# Designing an antibody against acylphosphatase

Target, acylphosphatase: MNKRIEAIIHGRVQGVAFRYYTDKQARLLGLCGWVANRPDGTVRVVAEGPEPNLRKFAEWLHQGPPAARVDFVDLNWLDATGEFRDFTIRG

Starting antibody Fv, with heavy (H:) and light (L:) chains each numbered sequentially: VH: QVQLVQSGAEVKKPGASVKVSCKASGYTFIENIMNWVRQAPGQGLEWMGDIALIDGDTQYDKKFQGRVTMTRDTSISTAYMELSRLRSDDTAVYYCARASLLSKYATSMDVWGQGTTVTVSS VL: DIQMTQSPSFLSASVGDRVTITCRASQGISNDLAWYQQKPEKAPKRLIYAASKLSSGVPSRFSGSGSGTEFTLTISSLQPEDFATYYCQQHYGLYWTFGQGTKLEIK

Backbone model:
């Protein structure tokens, strides 16, 4: 059953290729959605796909790429909308 | 040999922009973060921001947001820092310095360019 | 922002002396601290990373210690080539900051 997560990633998470590695992780896990840098220094992620794969993805988001320090992930679980066909890097 | 070679000295008038280049050799360019650090005459080091070279992801110190742009051209292993709306207190030596993108243990700046002197005067 | 305060700002010592420079962070930074040496008209050179790890090619007379908010750089036996300005730098926070520097002069 497909689910959705929406996450806001706090910490030293910009300037460390967070979006690049998030895109790679999402593609490896067959997930759709997007990732973006926010002006407040956070990273925002929306992802949809099979719940087991989203759980792995959420675990990775708490670690982030090697150079990042993730302090907190504000993560919400939702029903999938089915609106995405790929994973993209936004703004 | 691992090295960073920066563009030559610049003299600018207030209100102008300057773009400093930093060419890397001897290592895998995209596996690094490029930092830019400046030093005004007789002063200490001031971090300006960084760019992850694999995807161009940037982070700027608040003091420079809105005036600084950091970019790179991976095809020629070169990073750039552009500072706009220059004023006399931007007179400084500007350094590029790399840190590893691949390890939390190597996130400090292990290789530095030789520095580029930018003088802003009327 | 995380402020880094070095002590002392200026230090005069003799060849062979043991020299200690301290660096205090305004909040905890774990071990995300590096030490740099800068000689006149030269780019900085990293001496220590991760608070205590010696960079490649740096003499063993240099050592770093500390965690959290208090850090030290020690030169166990000062050499003439160690005349320089020393900076600590944190990479824990959203913005990276340097200490104000410690200028070390040889008596």
């Amino acid at each position: 059953m497909n689910k959705r997560i929406e996450a806001i990633i706090h910490g030293r998470v910009q300037g460390v290729a967070f979006r690049y590695y998030t895109d790679k992780q999402a593609r490896l896990l067959g997930l759709c959605g997007w990732v973006a840098n926010r002006p407040d220094g956070t990273v925002r992620v929306v992802a949809e796909g099979p719940e087991p794969n989203l759980r792995k993805f959420a675990e990775w988001l708490h670690q982030g790429p090697p150079a990042a320090r993730v302090d907190f992930v504000d993560l919400n679980w939702l029903d999938a909308t089915g609106e995405f066909r790929d994973f993209t890097i936004r703004g | 040999q691992v090295q960073l070679v920066q563009s030559g000295a610049e003299v600018k008038k207030p209100g102008a922009s300057v773009k400093v280049s930093c060419k890397a050799s001897g290592y895998t360019f995209i596996e690094n973060i490029m930092n830019w650090v400046r030093q005004a005459p007789g002063q200490g080091l001031e971090w300006m921001g960084d760019i992850a070279l694999i995807d161009g992801d940037t982070q700027y110190d608040k003091k420079f947001q809105g005036r600084v742009t950091m970019t790179r051209d991976t095809s020629i292993s070169t990073a750039y820092m552009e500072l706009s709306r220059l004023r006399s207190d931007d007179t400084a030596v500007y350094y590029c310095a790399r840190a590893s993108l691949l390890s939390k243990y190597a996130t400090s700046m292990d290789v530095w360019g030789q520095g580029t002197t930018v003088t802003v005067s009327s | 922002d995380i402020q880094m305060t070095q002590s002392p700002s200026f230090l005069s010592a003799s060849v062979g002396d043991r020299v200690t420079i301290t660096c205090r962070a305004s909040q905890g930074i774990s071990n995300d601290l590096a030490w740099y040496q800068q000689k006149p008209e030269k780019a900085p050179k990293r001496l220590i990373y991760a608070a205590s790890k010696l960079s490649s090619g740096v003499p063993s007379r240099f050592s770093g210690s500390g965690s959290g908010t208090e850090f030290t750089l020690t030169i166990s036996s000062l050499q003439p080539e160690d005349f320089a300005t020393y900076y600590c730098q944190q990479h824990y926070g959203l913005y990276w900051t340097f200490g104000q520097g410690t200028k070390l002069e040889i008596k």

All structures and shifts in binding described here are computed predictions, unconfirmed by measurement.

## The heavy-chain loops

Problem: Would H:D57R with H:L101H and H:L102I be predicted to mature affinity?

Solution: No, predicted affinity erodes sharply. In CDR-H2, H:Asp57 forms a salt bridge with target Arg19 and hydrogen bonds with target Asn37 and the backbone of Gly15 and Ala17. In CDR-H3, H:Leu101 rests against target Val16 and Ala17, while H:Leu102 is peripheral. The variant cannot be placed reliably, but charge repulsion at H:57 and a polar ring at H:101 are plausible causes. The starting sequence remains the working design.

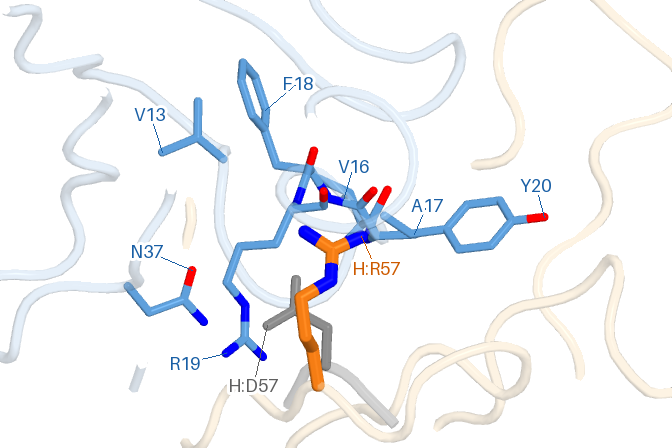
H:D57R overlaid on the earlier pose near target Ala17, Arg19 and Asn37, with the old side chain gray, the new one orange and target residues blue. Throughout, dashed lines are the polar contacts of just the one model drawn; the text goes by what most predictions agree on, which may be fewer bonds.

Problem: Do H:I33L and H:D57N bring about stronger predicted binding than the working design's?

Solution: No, modelled binding weakens, and both are dropped. H:Asn57 hydrogen-bonds to target Arg19 but loses the salt bridge and the bonds to the target's backbone and Asn37. Position H:33 only grazes the target either way. Since asparagine resembles aspartate in size, the missing charge probably matters.

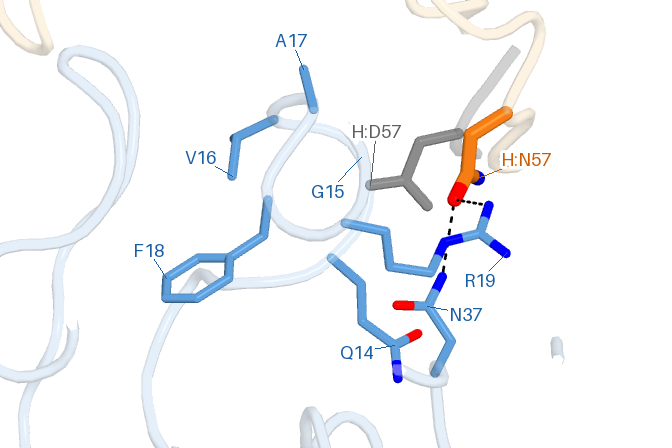
H:D57N beside target Gly15, Ala17, Arg19 and Asn37.

Problem: Is the antibody expected to bind better with H:K104R and L:L94Q?

Solution: Yes, better in the prediction, and both join the working design. H:Lys104 in CDR-H3 merely brushes target Pro66, whereas the arginine makes a backbone-to-backbone hydrogen bond with it and lies against target Arg69, despite their like charges. L:Gln94 in CDR-L3 touches the target only lightly, as the leucine does. The contacts suggest that arginine contributes more, though the pair is tested together.

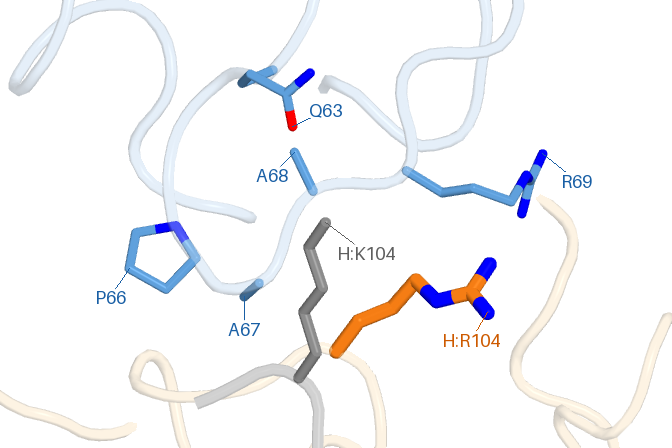
H:K104R with target Gln63, Pro66, Ala67 and Arg69.

Problem: What is the net effect on predicted binding of H:D55V with H:L101F?

Solution: A large predicted loss, so neither is kept. H:Asp55 lies against target Ala17 and Tyr20, while H:Leu101 contacts target Val16 and shares a backbone hydrogen bond with Ala67. No dependable structure emerges for the variant. Phenylalanine may be too bulky here, or branched valine may disturb CDR-H2.

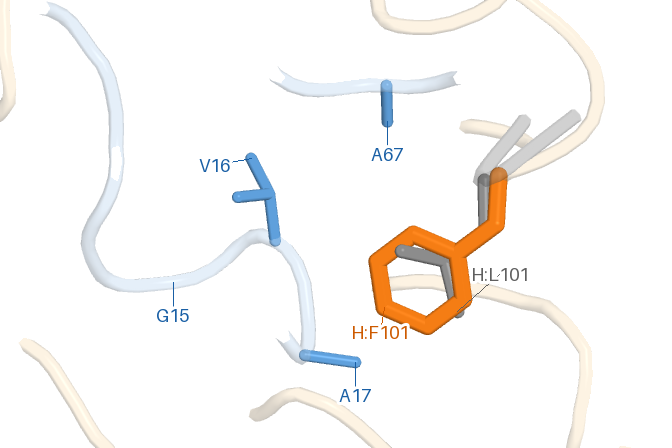
H:L101F near target Gly15, Val16, Ala17 and Ala67.

Problem: Which word describes the computed binding consequence of H:D57L with L:G93S?

Solution: Decline, and the working design stands. H:Leu57 still touches target Arg19, but a hydrocarbon side chain can supply neither the salt bridge nor the hydrogen bonds to target Gly15 and Asn37. Position L:93 stays marginal, so those lost polar bonds are the likelier cause.

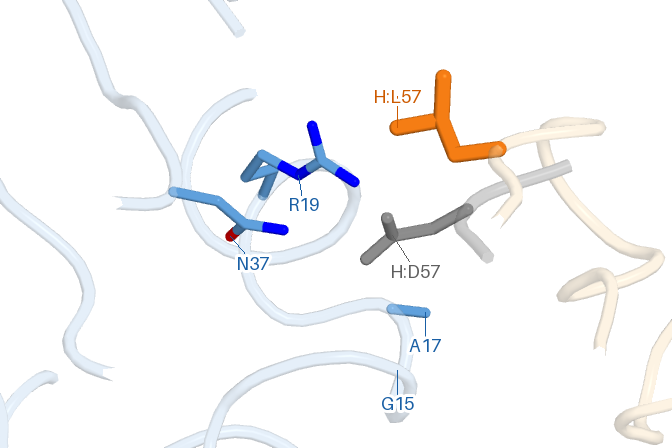
H:D57L beside target Gly15, Ala17, Arg19 and Asn37.

## CDR-H3 and CDR-L3

Problem: How do H:L101K and H:T107Y rate: helpful, harmful or neutral?

Solution: They hurt predicted binding badly and are discarded. H:Leu101 gives up its contacts with target Val16 and Ala67, and H:Thr107 its contact with target Ala67. Neither replacement engages the target steadily. This small nonpolar surface probably offers little to a charged lysine and may lack room for tyrosine.

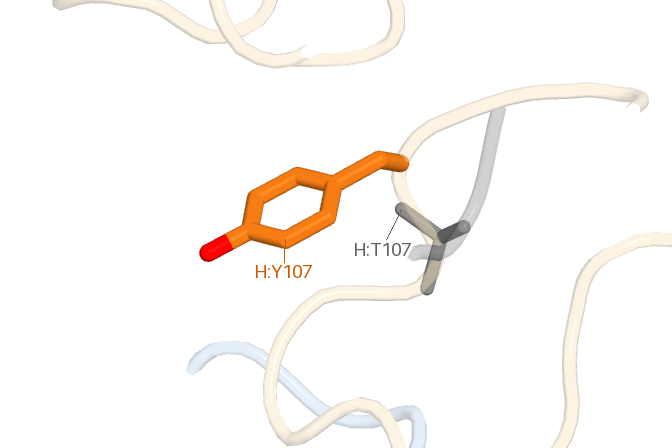
H:T107Y with the earlier antibody overlaid on the new pose and no target residue close enough to draw.

Problem: Would H:S100R with H:S103Y count as affinity-maturing?

Solution: No, computed affinity falls, and both serines stay. They sit at the fringe of the target's Pro66–Ala67 loop, and their larger replacements gain no firm contact. H:Arg104 also loses its backbone bond to target Pro66. The added bulk may shift CDR-H3, outweighing some new packing by CDR-H2.

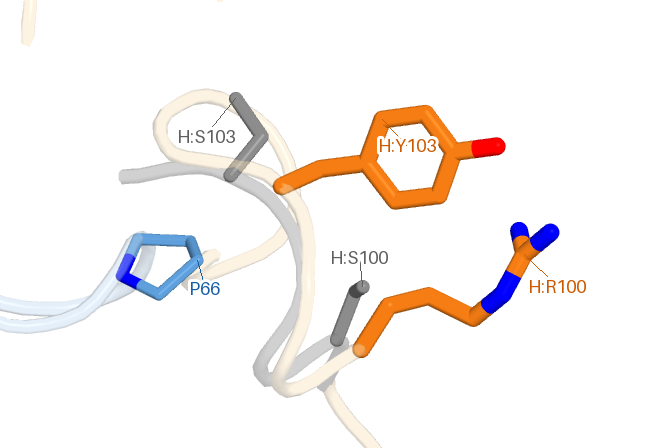
H:S103Y and H:S100R with target Pro66.

Problem: Do H:T107H and L:Y92K give stronger binding than the working design?

Solution: No, binding is predicted to weaken, and the pair is set aside. H:His107 adds a hydrogen bond to the backbone of target Ala67. L:Lys92 retains the tyrosine's backbone bond and packing with target Arg69, but puts a positive charge beside it, and H:Arg104 stops resting on that same arginine. Repulsion or lost packing could outweigh the new bond.

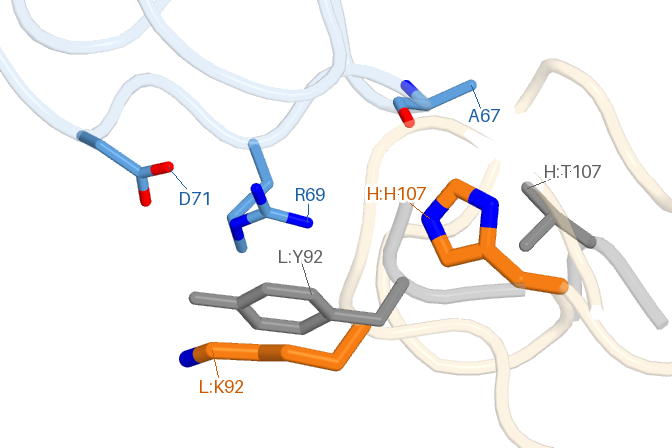
L:Y92K and H:T107H with target Ala67, Arg69 and Asp71.

Problem: Does the antibody bind the target better with H:G56S and L:W96F?

Solution: Yes, it is modelled to bind better, and both are carried forward. L:Trp96 only skims target Arg12, whereas the smaller phenylalanine ring settles against it. H:Ser56 makes no lasting contact, but its neighbour H:Asp57 gains packing on target Gly15 and a hydrogen bond to the Val16 backbone. A better ring fit, a steadier CDR-H2 or both could be responsible.

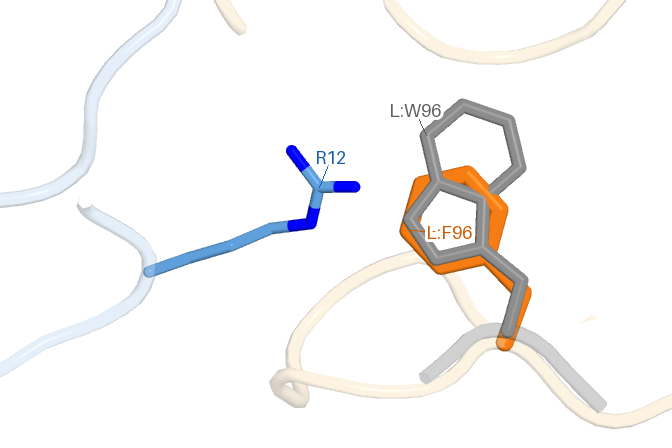
L:W96F beside target Arg12.

Problem: What is the net effect of adding H:A106D, H:T107S and L:Y92K to the working design?

Solution: A net gain in predicted binding, and all three are kept. This time L:Lys92 leaves target Arg69 and forms a salt bridge with target Asp71. H:Ser107 touches target Ala67 more lightly than threonine does, and H:Asp106 has no steady partner. H:Ile33 and H:Leu101 gain packing on target Val16 and Tyr21 respectively, while H:Arg104 sheds some contacts. The same lysine appears in the losing H:T107H variant, so its value seems to depend on its surroundings.

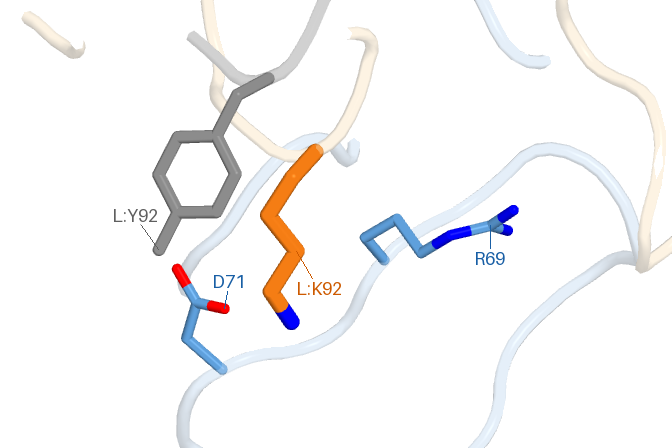
L:Y92K with target Arg69 and Asp71.

## The centre and rim of the interface

Problem: What is the predicted binding consequence of H:D57Q, H:L101F and H:R104Y?

Solution: Decline, and a steep one, so none is adopted. By now H:Asp57 bonds to the target backbone from Gly15 to Ala17, and H:Leu101 covers target Val16, Ala17 and Tyr21. H:Arg104 lies along target Gln63 and Pro66 and bonds to the Gly64 backbone. Replacing all three leaves no trustworthy model of the complex, so the damage cannot be apportioned.

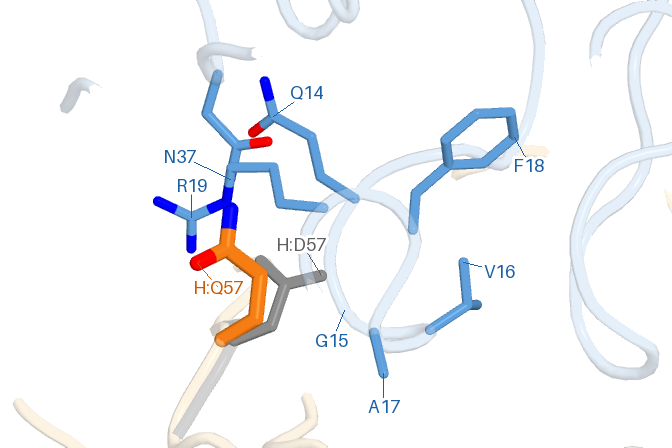
H:D57Q overlaid on the earlier pose near target Gly15, Val16, Ala17, Arg19 and Asn37.

Problem: Are H:E31D and L:S55Q helpful, harmful or neutral?

Solution: Neutral for predicted binding, and the working design is unchanged. Neither site, in CDR-H1 and CDR-L2 respectively, holds a steady target contact before or after, which probably explains the indifference.

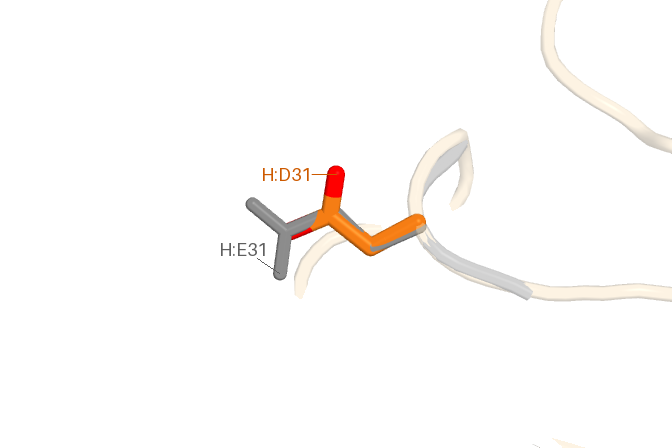
H:E31D, with no target residue near enough to show.

Problem: Would H:R104K with L:D32P be considered affinity-maturing?

Solution: No, the pair erodes modelled affinity and is rejected. H:Lys104 keeps only the packing on target Pro66, giving up Gln63, Gly64 and Arg69. In CDR-L1, proline removes the salt bridge from L:Asp32 to target Arg69. Either loss could account for the result.

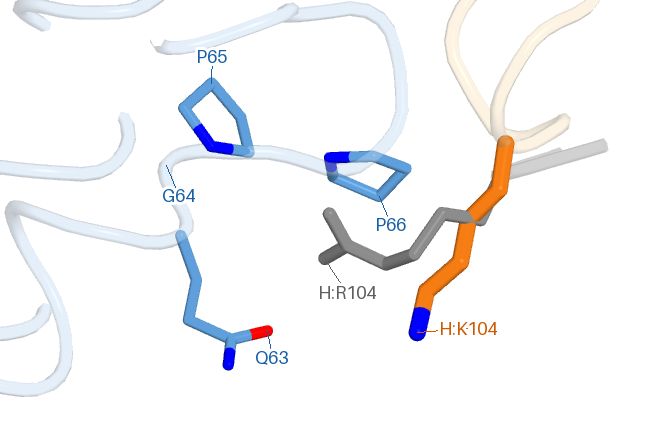
H:R104K with target Gln63, Gly64, Pro65 and Pro66.

Problem: Does stronger binding result from H:D57E, L:G93Y and L:F96Y?

Solution: No, predicted binding weakens greatly, and none is retained. H:Glu57 preserves the bonds to target Gly15, Arg19 and Asn37 but loses those to the Val16 and Ala17 backbone. H:Ile33 and H:Ala52 lose packing there too. L:Tyr96 still meets target Arg12, and L:Tyr93 finds no stable partner. Glutamate's extra carbon may push CDR-H2 off the target loop, although the tyrosines could share the blame.

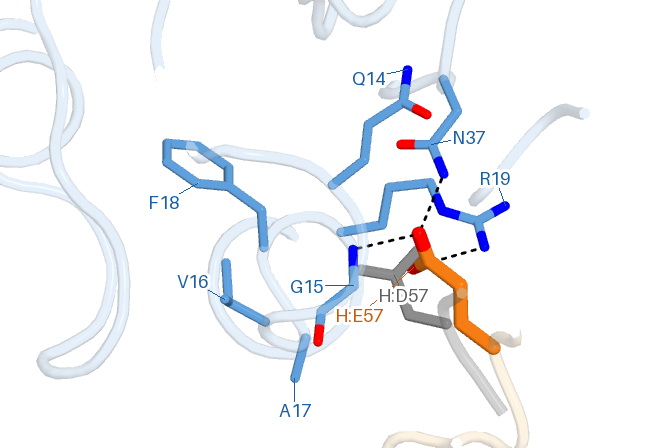
H:D57E beside target Gly15, Val16, Ala17, Arg19 and Asn37.

Problem: Is the target bound better with H:S100N and L:H91V?

Solution: No, predicted binding is about the same, so neither is taken up. L:Val91 gains a hydrogen bond from its backbone to target Arg12. Meanwhile H:100 loses its faint touch on target Ala67, and H:Leu101 slips off target Ala17 and Tyr21. The gain and losses may cancel.

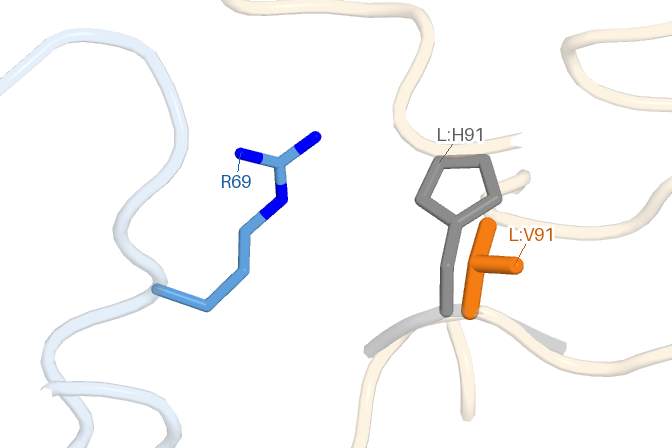
L:H91V with target Arg69.

Problem: What net effect on binding follows from H:S103G with H:R104K?

Solution: A net loss is predicted, and the working design holds. H:Lys104 retains its backbone bond to target Arg69 but none of arginine's contacts with target Gln63, Gly64 and Pro66. This again suggests that the broad guanidinium group suits the site better than an amine, though glycine at H:103 may also loosen the loop.

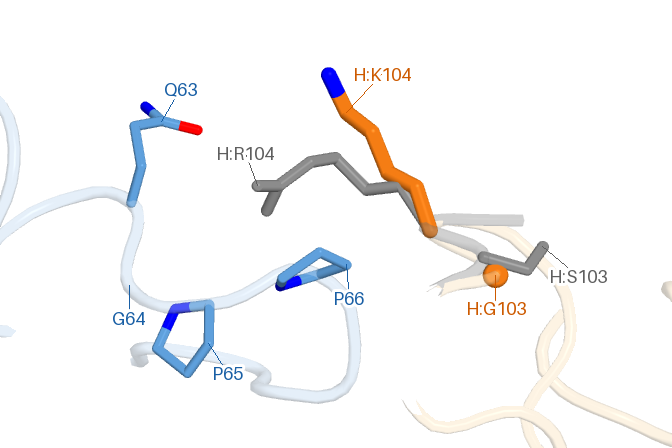
H:R104K and H:S103G near target Gln63, Gly64, Pro65 and Pro66.

Problem: What verdict sums up the expected effect on binding of H:S103P with L:K92D?

Solution: Decline, by a wide predicted margin, so both are dropped. L:Asp92 trades the salt bridge with target Asp71 for one with Arg69, and H:Pro103 presses against target Pro66. However, H:Asp57, H:Leu101 and H:Arg104 lose packing on target Gln14, Tyr21 and Gln63 respectively. Attractive local contacts may be pulling the wider interface out of position.

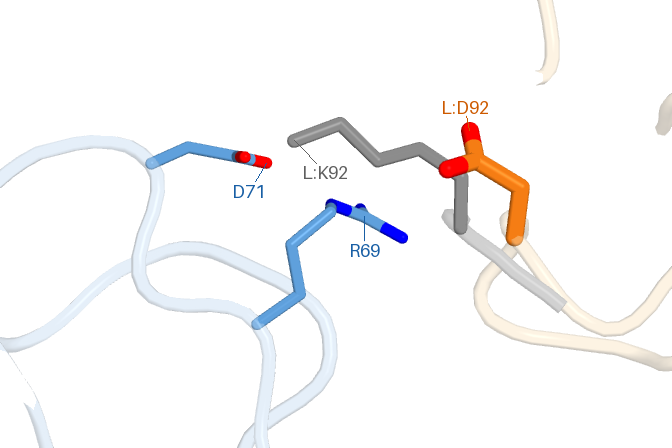
L:K92D with target Arg69 and Asp71.

## The whole interface

The best design carries H:G56S, H:K104R, H:A106D, H:T107S, L:Y92K, L:L94Q and L:W96F. Its interface is modelled with confidence, and it is predicted to bind far better than the start.

Final sequence: VH: QVQLVQSGAEVKKPGASVKVSCKASGYTFIENIMNWVRQAPGQGLEWMGDIALIDSDTQYDKKFQGRVTMTRDTSISTAYMELSRLRSDDTAVYYCARASLLSRYDSSMDVWGQGTTVTVSS VL: DIQMTQSPSFLSASVGDRVTITCRASQGISNDLAWYQQKPEKAPKRLIYAASKLSSGVPSRFSGSGSGTEFTLTISSLQPEDFATYYCQQHKGQYFTFGQGTKLEIK

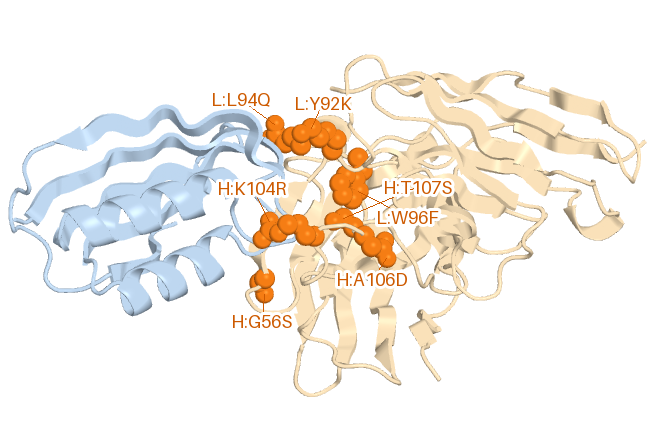
The final complex, with the target pale blue, the antibody pale orange and side chains that differ from the start as orange spheres.

The predictions favor a short, negatively charged side chain at H:57, where aspartate engages the target's Gly15–Ala17 backbone, Arg19 and Asn37 at once. They also favor a medium-sized aliphatic residue at H:101, where leucine covers target Val16, Ala17 and Tyr21. Every variant replacing either fares worse, though always alongside other changes. H:Ile33, H:Ala52, H:Ile54 and H:Asp55 complete the packing around target Val16, Ala17 and Tyr20.

Around this centre, the models prefer arginine at H:104 along target Gln63 to Pro66, and phenylalanine at L:96 against target Arg12. Complementary charges pair H:Asp50 with target Arg12, L:Asp32 with target Arg69, and L:Lys92 with target Asp71.

The predictions argue against neutralizing, reversing or lengthening the acid at H:57, placing charged or aromatic residues at H:101, and crowding H:100, H:103 or H:107 with large side chains.